Researcher: The target is the epsilon subunit of F0F1 ATP synthase from Spiroplasma, and the binder is an antibody Fv.

Target sequence: MSGLRLKIITPNGIYLDKEVEYVNTQTVAGDMTIYSRHASIVSTLKIGVVKYATDKGIQYVHVHRGLLRVNQNQVLILSQWLYLVDEKGKKTGEKF

Starting design: VH: EVQLVESGGGLVQPGGSLRLSCAASGFTVSEYFMSWVRQAPGKGLEWVSLILLGGDTNYADSVKGRFIISRDNSKNTLYLQMNSLRAEDTAVYYCARAETLVKMDVWGQGTTVTVSS VL: DIQLTQSPSFLSASVGDRVTITCRASQGIGTRLAWYQQKPGKAPKLLIYGADSLESGVPSRFSGSGSGTEFKLTISSLQPEDFATYYCQQGDLSFTLTFGQGTRLEIK

Co-folded model of the target and the binder:
């Protein structure tokens, strides 16, 4: 059974390439939660928080000026830069 | 404080229907996976149903077509509509929040359903 | 569907013992496994998630290990309050969940 694969890339390289349970994002076309078997989409991301879950828990990443591509079970986020945040949006990691 | 409280269990005849409720407090139900899990007397845990953040649902084969999981976000409440009940549906029914598919971290106290003539 | 088989189904042990319970999956599940404790008349309580991560508030004598098809729950020094039934649970990325049949742990 194919799961959902999330890849997050900035000019500094690949930040994340992992199986996830879902990805929640904010796009200029609207907010969305992506699961496996989601329809294909390309959209501009708003500056804001991307939330994703793995078997180890939920992670939150603040992304800046990016693109979202969903195709089959692949989610690609391209962002100029990002940093980790907690569930309240407070920065917890360095800029990537 | 995070809490789940189930209600709506009772005695029902075979072929009958019953709706279980699970009131959530301290968190927003639409931000988590929510699940029903049951346990027949003297038996182990059996997963029943899951509702995803976006509202999609999935069910165990044993209840598919008879049970409907739903939620009302304005009341922060999860439901399980049980139709065409059978004796083997007799169990304690638990409502659970899941942060991930392998982290059911909050459980209610359970509500008992008895299907008997 | 993915089946989980626990061994042993029943275990008798003494306070202070090291106890290991095994869960085997019918196919590879990565680290997508949780362990729960349940006492009679009570709801299950999460112990371990993601195969090896200890839930907040759970004593450190509990630990989990494994990946793929074989997983273990270990209690390093059994305490009187640990007598309970233990369940493993997997969460498939197609959103089907499964519990093992349970392991009942009793005091010797």

What is the site like?

Modeller: It spans strands bearing E19, E21, Y22, K51 and I58, and loops bearing Y35, D55 and K56. Numbering is sequential along each chain, with no antibody scheme. The structures and all effects on binding are model predictions, untested by any assay.

Researcher: Take D to Q at position 56 of VH with L to F at position 93 of VL. Is that variant a gain or a loss?

Modeller: A predicted gain. In CDR-H2, D56 has no stable contact, whereas Q56 rests against target Y35. In CDR-L3, F93 keeps the leucine's contacts with target G3, E19 and E21 and adds a backbone hydrogen bond to S36. VH F33 also reaches target Y35, though VH G54 loses its bond there. Fuller packing may explain the gain, but neither mutation can be credited alone. Both enter the baseline.

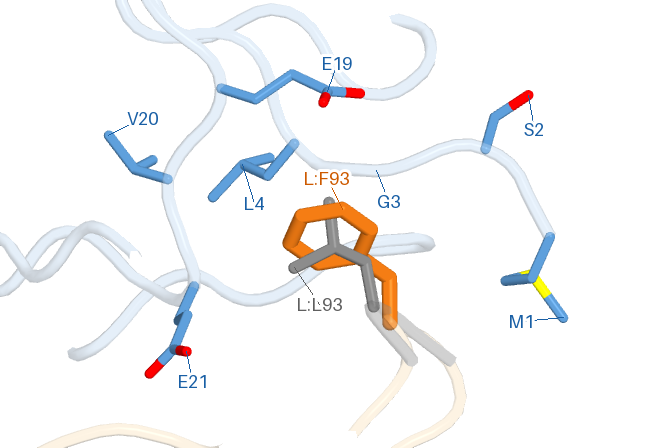
L to F at position 93 of VL, near target G3, E19 and E21, with the old side chain gray, the new one orange and the target blue. The close-ups each come from a single predicted structure, whose polar contacts are dashed; a bond that most other predictions lack is treated as absent in the text.

Researcher: Is T to S at position 100 of VH an upgrade?

Modeller: Yes, a large predicted upgrade. In CDR-H3, threonine lies against target D55 and G57, and serine against D55 alone. The contacts don't explain the gain, though dropping a methyl group while keeping the hydroxyl may ease crowding. S100 joins the baseline.

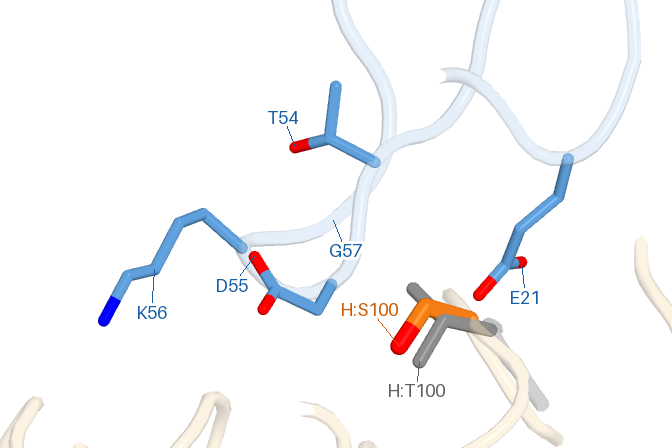
T to S at position 100 of VH, beside target D55 and G57.

Researcher: How is binding affected by L to F at position 52 of VH with Y to W at position 49 of VL?

Modeller: Very negatively, by prediction. L52 in CDR-H2 meets target Y35, and framework Y49 meets target K56, but the variant cannot be placed reliably. Both replacements are bulkier, so either might crowd its partner. The baseline stands.

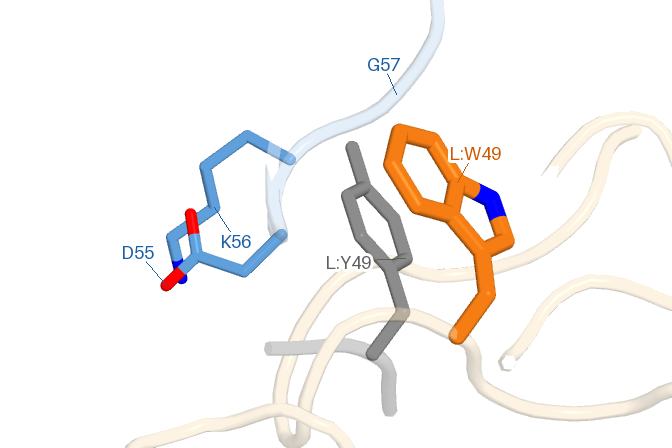
Y to W at position 49 of VL, near target K56.

Researcher: Does K to W at position 103 of VH with F to A at position 93 of VL strengthen binding?

Modeller: No, predicted binding gets much weaker, with no dependable placement. K103 in CDR-H3 only grazes target K56 and G57, while F93 now covers S2, G3, E19 and E21. Alanine probably gives up that coverage, and tryptophan may not fit. Neither is kept.

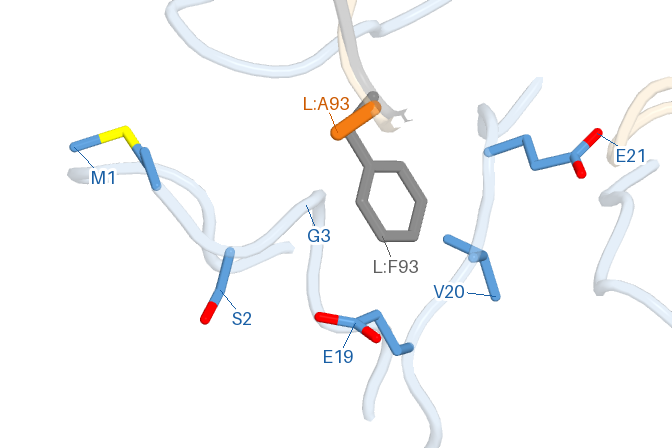
F to A at position 93 of VL, near target S2, G3, E19 and E21.

Researcher: Should I prioritize E to N at position 31 with L to A at position 53, both in VH?

Modeller: No, expected binding falls sharply. N31 in CDR-H1 retains the backbone hydrogen bond to target K51. In CDR-H2, L53 leans on target Y22 and bonds through its backbone to Y35, whereas A53 merely brushes Y35. VH G54 regains its bond to Y35, but VH F33 loses contact there. Lost hydrophobic packing seems likely, although removing a negative charge near K51 could also matter.

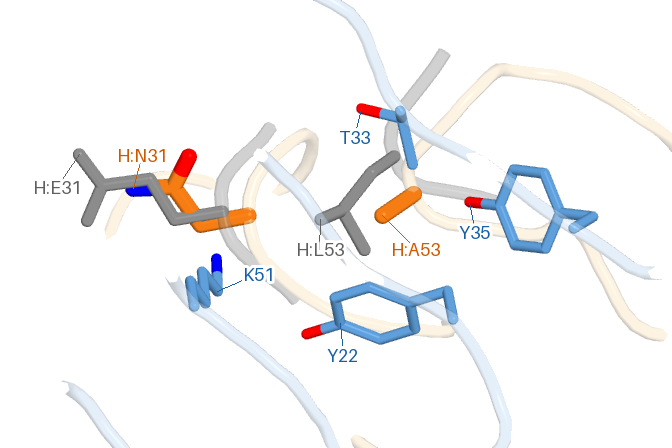
L to A at position 53 and E to N at position 31 of VH, with target Y22, Y35 and K51.

Researcher: Would you call Y to M at position 32 of VH with G to L at position 50 of VL a gain or a loss?

Modeller: Seemingly a large loss, with the modelled arrangement left uncertain. Y32 in CDR-H1 sits against target I58, and G50 in CDR-L2 makes a backbone hydrogen bond to target K56. Methionine removes a ring, and leucine adds a side chain where there may be no room. Either could be responsible.

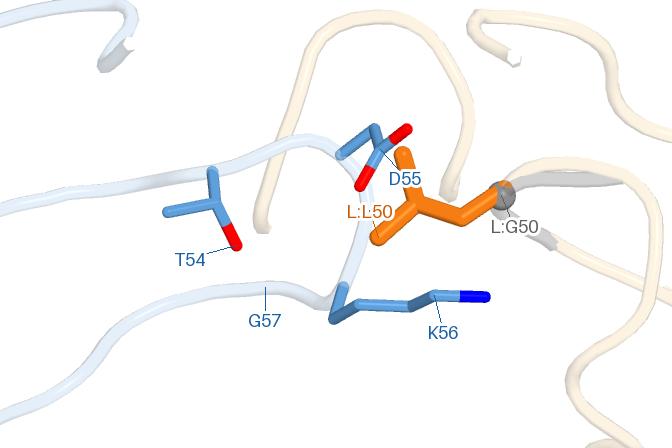
G to L at position 50 of VL, beside target D55 and K56.

Researcher: Is K to R at position 103 of VH an upgrade?

Modeller: More of a sidegrade in the prediction. Where lysine skims target K56 and G57, arginine hydrogen-bonds to the K56 backbone, and VH S100 gains a bond to the target D55 backbone. Arginine's guanidinium group suits such bonding, yet new bonds need not bring a net benefit. The baseline keeps lysine.

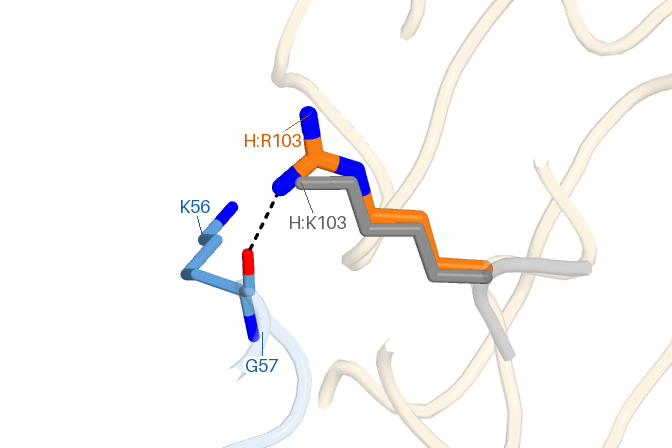
K to R at position 103 of VH, near target K56 and G57.

Researcher: How is binding affected if that same mutation comes with G to K at position 30 of VL?

Modeller: Positively, the model predicts. R103 again bonds to the target K56 backbone. In CDR-L1, G30 has no lasting contact, but K30 forms a salt bridge with target E19. VH Y32 also gains a hydrogen bond to target E87, and VL R32 settles against E21. Since R103 alone changes little, the new charge pair probably drives the gain, perhaps with its help. Both enter the baseline.

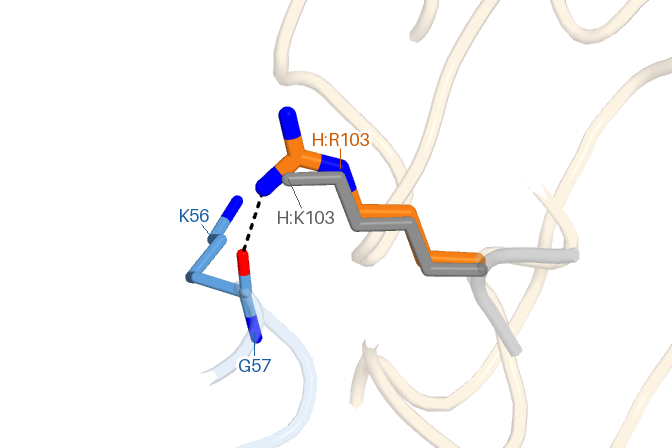
K to R at position 103 of VH, with target K56 and G57.

Researcher: Does L to E at position 101 with V to L at position 102, both in VH, strengthen binding?

Modeller: No, computed binding is far weaker. In CDR-H3, L101 nestles against target E21 and hydrogen-bonds to it through the backbone, while V102 touches target D55. Neither replacement holds a contact, and the binder shifts, separating VH E31 from target K51 and VH Y32 from I58 and E87. Glutamate may be repelled by this acidic patch, though the larger leucine could contribute.

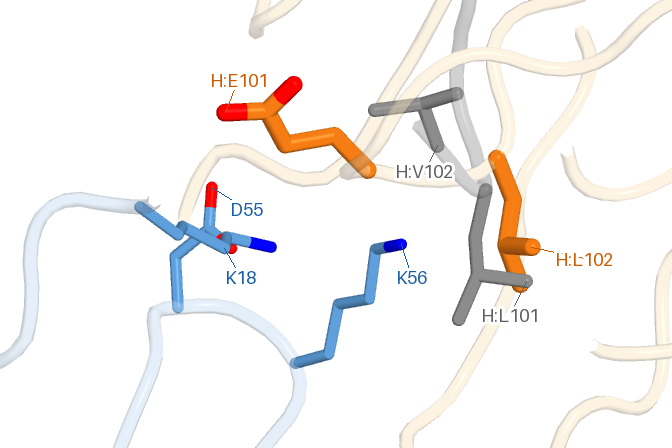
L to E at position 101 and V to L at position 102 of VH, with target K18, D55 and K56.

Researcher: Should I prioritize R to G at position 32 of VL?

Modeller: No, predicted binding drops steeply, and the complex is no longer well defined. In the baseline, this CDR-L1 arginine lies along target E21 and forms a salt bridge with it. Glycine offers neither charge nor packing surface, which probably explains the drop.

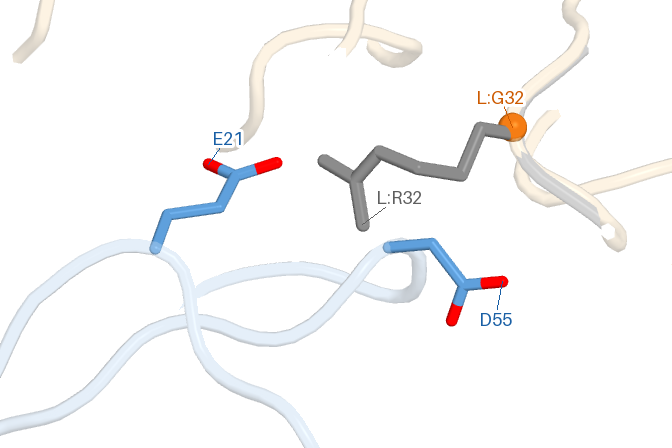
R to G at position 32 of VL, near target E21 and D55.

Researcher: Is Y to K at position 49 of VL a gain or a loss?

Modeller: Seemingly neither; a predicted wash. Lysine touches target K56 as tyrosine does, perhaps through its hydrocarbon stem, so this framework position appears not to need a ring. VL R32 gains a salt bridge to target E19 but loses packing against E21, and VH Y32 loses its bond to E87. The baseline keeps tyrosine.

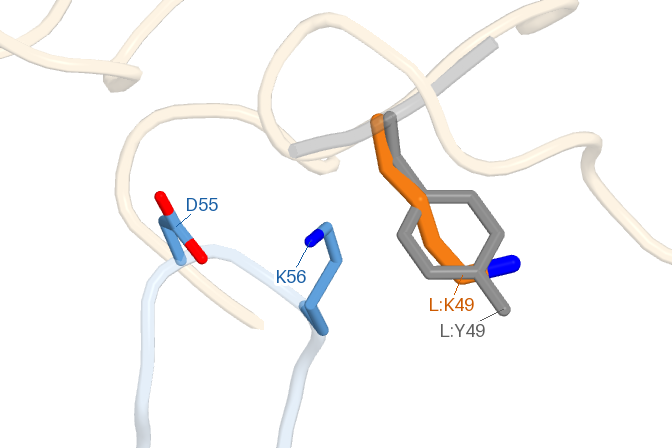
Y to K at position 49 of VL, beside target D55 and K56.

Researcher: Is K to Y at position 30 with G to Y at position 50, both in VL, an upgrade?

Modeller: No, a major predicted downgrade, without a trustworthy binding position. Y30 cannot replace the lysine's salt bridge to target E19, and Y50 puts a ring where glycine's backbone bonds to target K56. This pair alone cannot separate those effects.

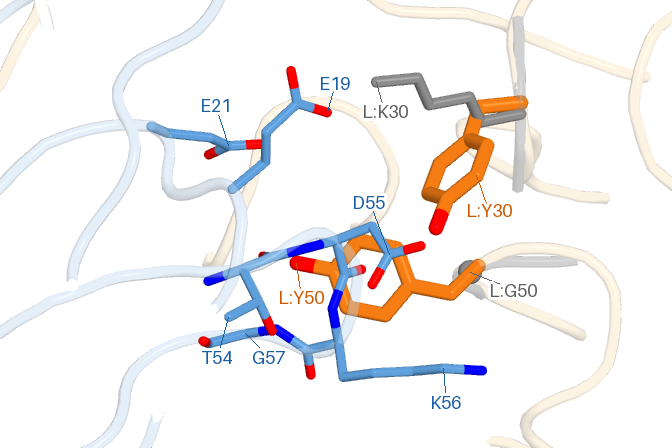
K to Y at position 30 and G to Y at position 50 of VL, with target E19 and K56.

Researcher: How is binding affected by S to N at position 100 of VH with R to M at position 32 of VL?

Modeller: Very negatively in the model, which cannot settle on a placement. S100 hydrogen-bonds to the target D55 backbone, and asparagine may be too large there, as threonine seems to be. Methionine keeps some of arginine's length but lacks its charge for target E21. Both explanations remain plausible.

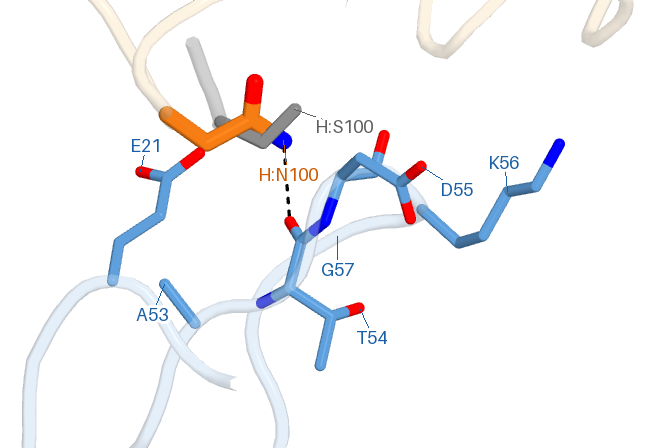
S to N at position 100 of VH, near target D55 and K56.

Researcher: Does G to Y at position 50 of VL strengthen binding by itself?

Modeller: No, expected binding is much weaker, again with no reliable placement, so this mutation suffices for a large loss. Glycine probably lets the backbone approach target K56 closely enough to bond, leaving little space for a side chain. That also fits the leucine variant.

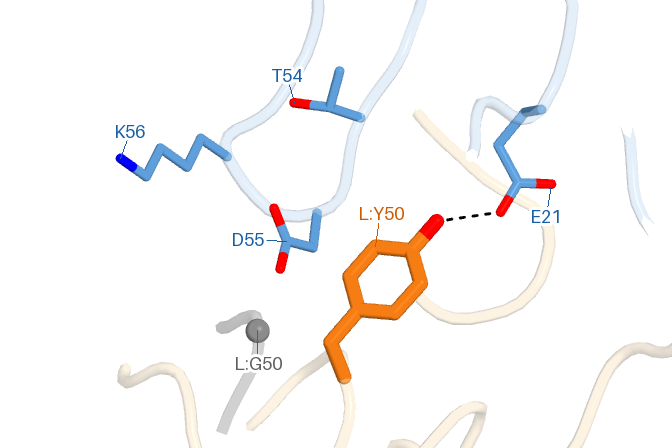
G to Y at position 50 of VL, beside target D55 and K56.

Researcher: Should I prioritize L to R at position 101 of VH with F to R at position 93 of VL?

Modeller: No, predicted binding falls heavily, and the interface is unresolved. L101 and F93 both lie against target E21, and F93 also covers S2, G3 and E19. Arginine might seem suited to nearby glutamates, but at least one of these positions apparently depends more on a snug nonpolar fit.

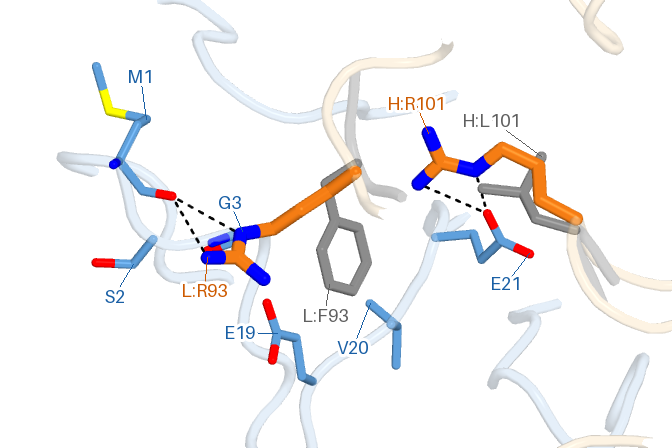
F to R at position 93 of VL and L to R at position 101 of VH, near target G3, E19 and E21.

Researcher: Would you call L to H at position 101 of VH a gain or a loss?

Modeller: Seemingly a large loss, with no convincing modelled complex. Histidine's flat, polar ring may disturb both leucine's fit against target E21 and the backbone bond. Together with the glutamate and arginine variants, this suggests a preference for a nonpolar side chain.

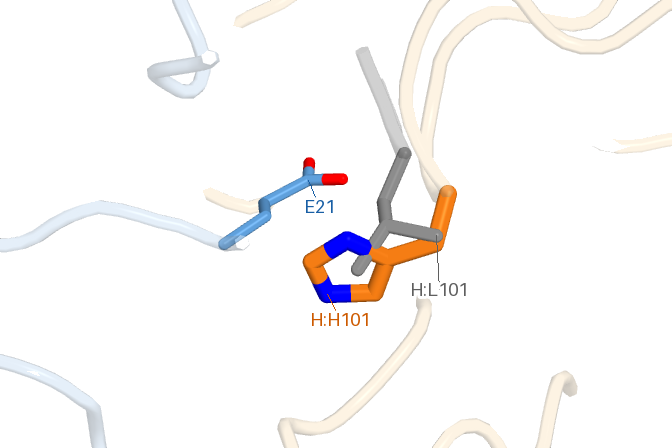
L to H at position 101 of VH, beside target E21.

Researcher: Which design is best overall?

Modeller: The baseline carrying VH Q56, S100 and R103 with VL K30 and F93. Its predicted binding is far better than the starting design's, and its interface is modelled confidently.

Final design: VH: EVQLVESGGGLVQPGGSLRLSCAASGFTVSEYFMSWVRQAPGKGLEWVSLILLGGQTNYADSVKGRFIISRDNSKNTLYLQMNSLRAEDTAVYYCARAESLVRMDVWGQGTTVTVSS VL: DIQLTQSPSFLSASVGDRVTITCRASQGIKTRLAWYQQKPGKAPKLLIYGADSLESGVPSRFSGSGSGTEFKLTISSLQPEDFATYYCQQGDFSFTLTFGQGTRLEIK

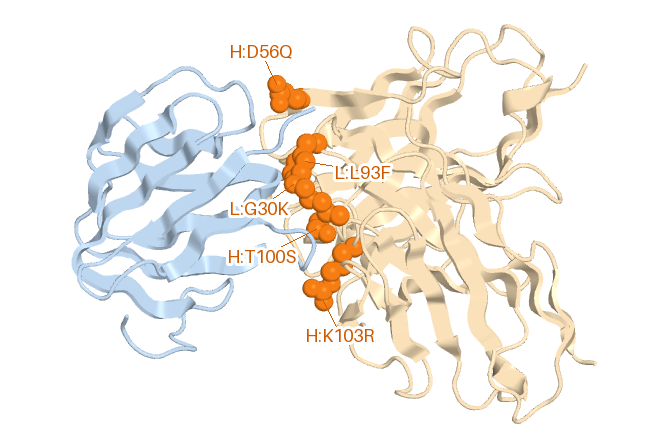
The final complex, with the target pale blue, the binder pale orange and the mutated side chains as orange spheres.

Researcher: What does this target want from a binder?

Modeller: The predictions favor positive charges at VL 30 and 32 facing target E19 and E21, alongside nonpolar packing from VH L101 and VL F93. Around target D55 and K56, they favor small residues: serine at VH 100 and glycine at VL 50. Target Y22 and Y35 appear to suit the hydrophobic VH F33, L52 and L53, though no variant isolates their roles. VH 103 tolerates lysine or arginine, and VL 49 tyrosine or lysine.

The predictions argue against bulk at VL 50, removing the arginine at VL 32, and polar or charged replacements at VH 101. Paired mutations also suggest caution about shrinking VH L53 or VL F93.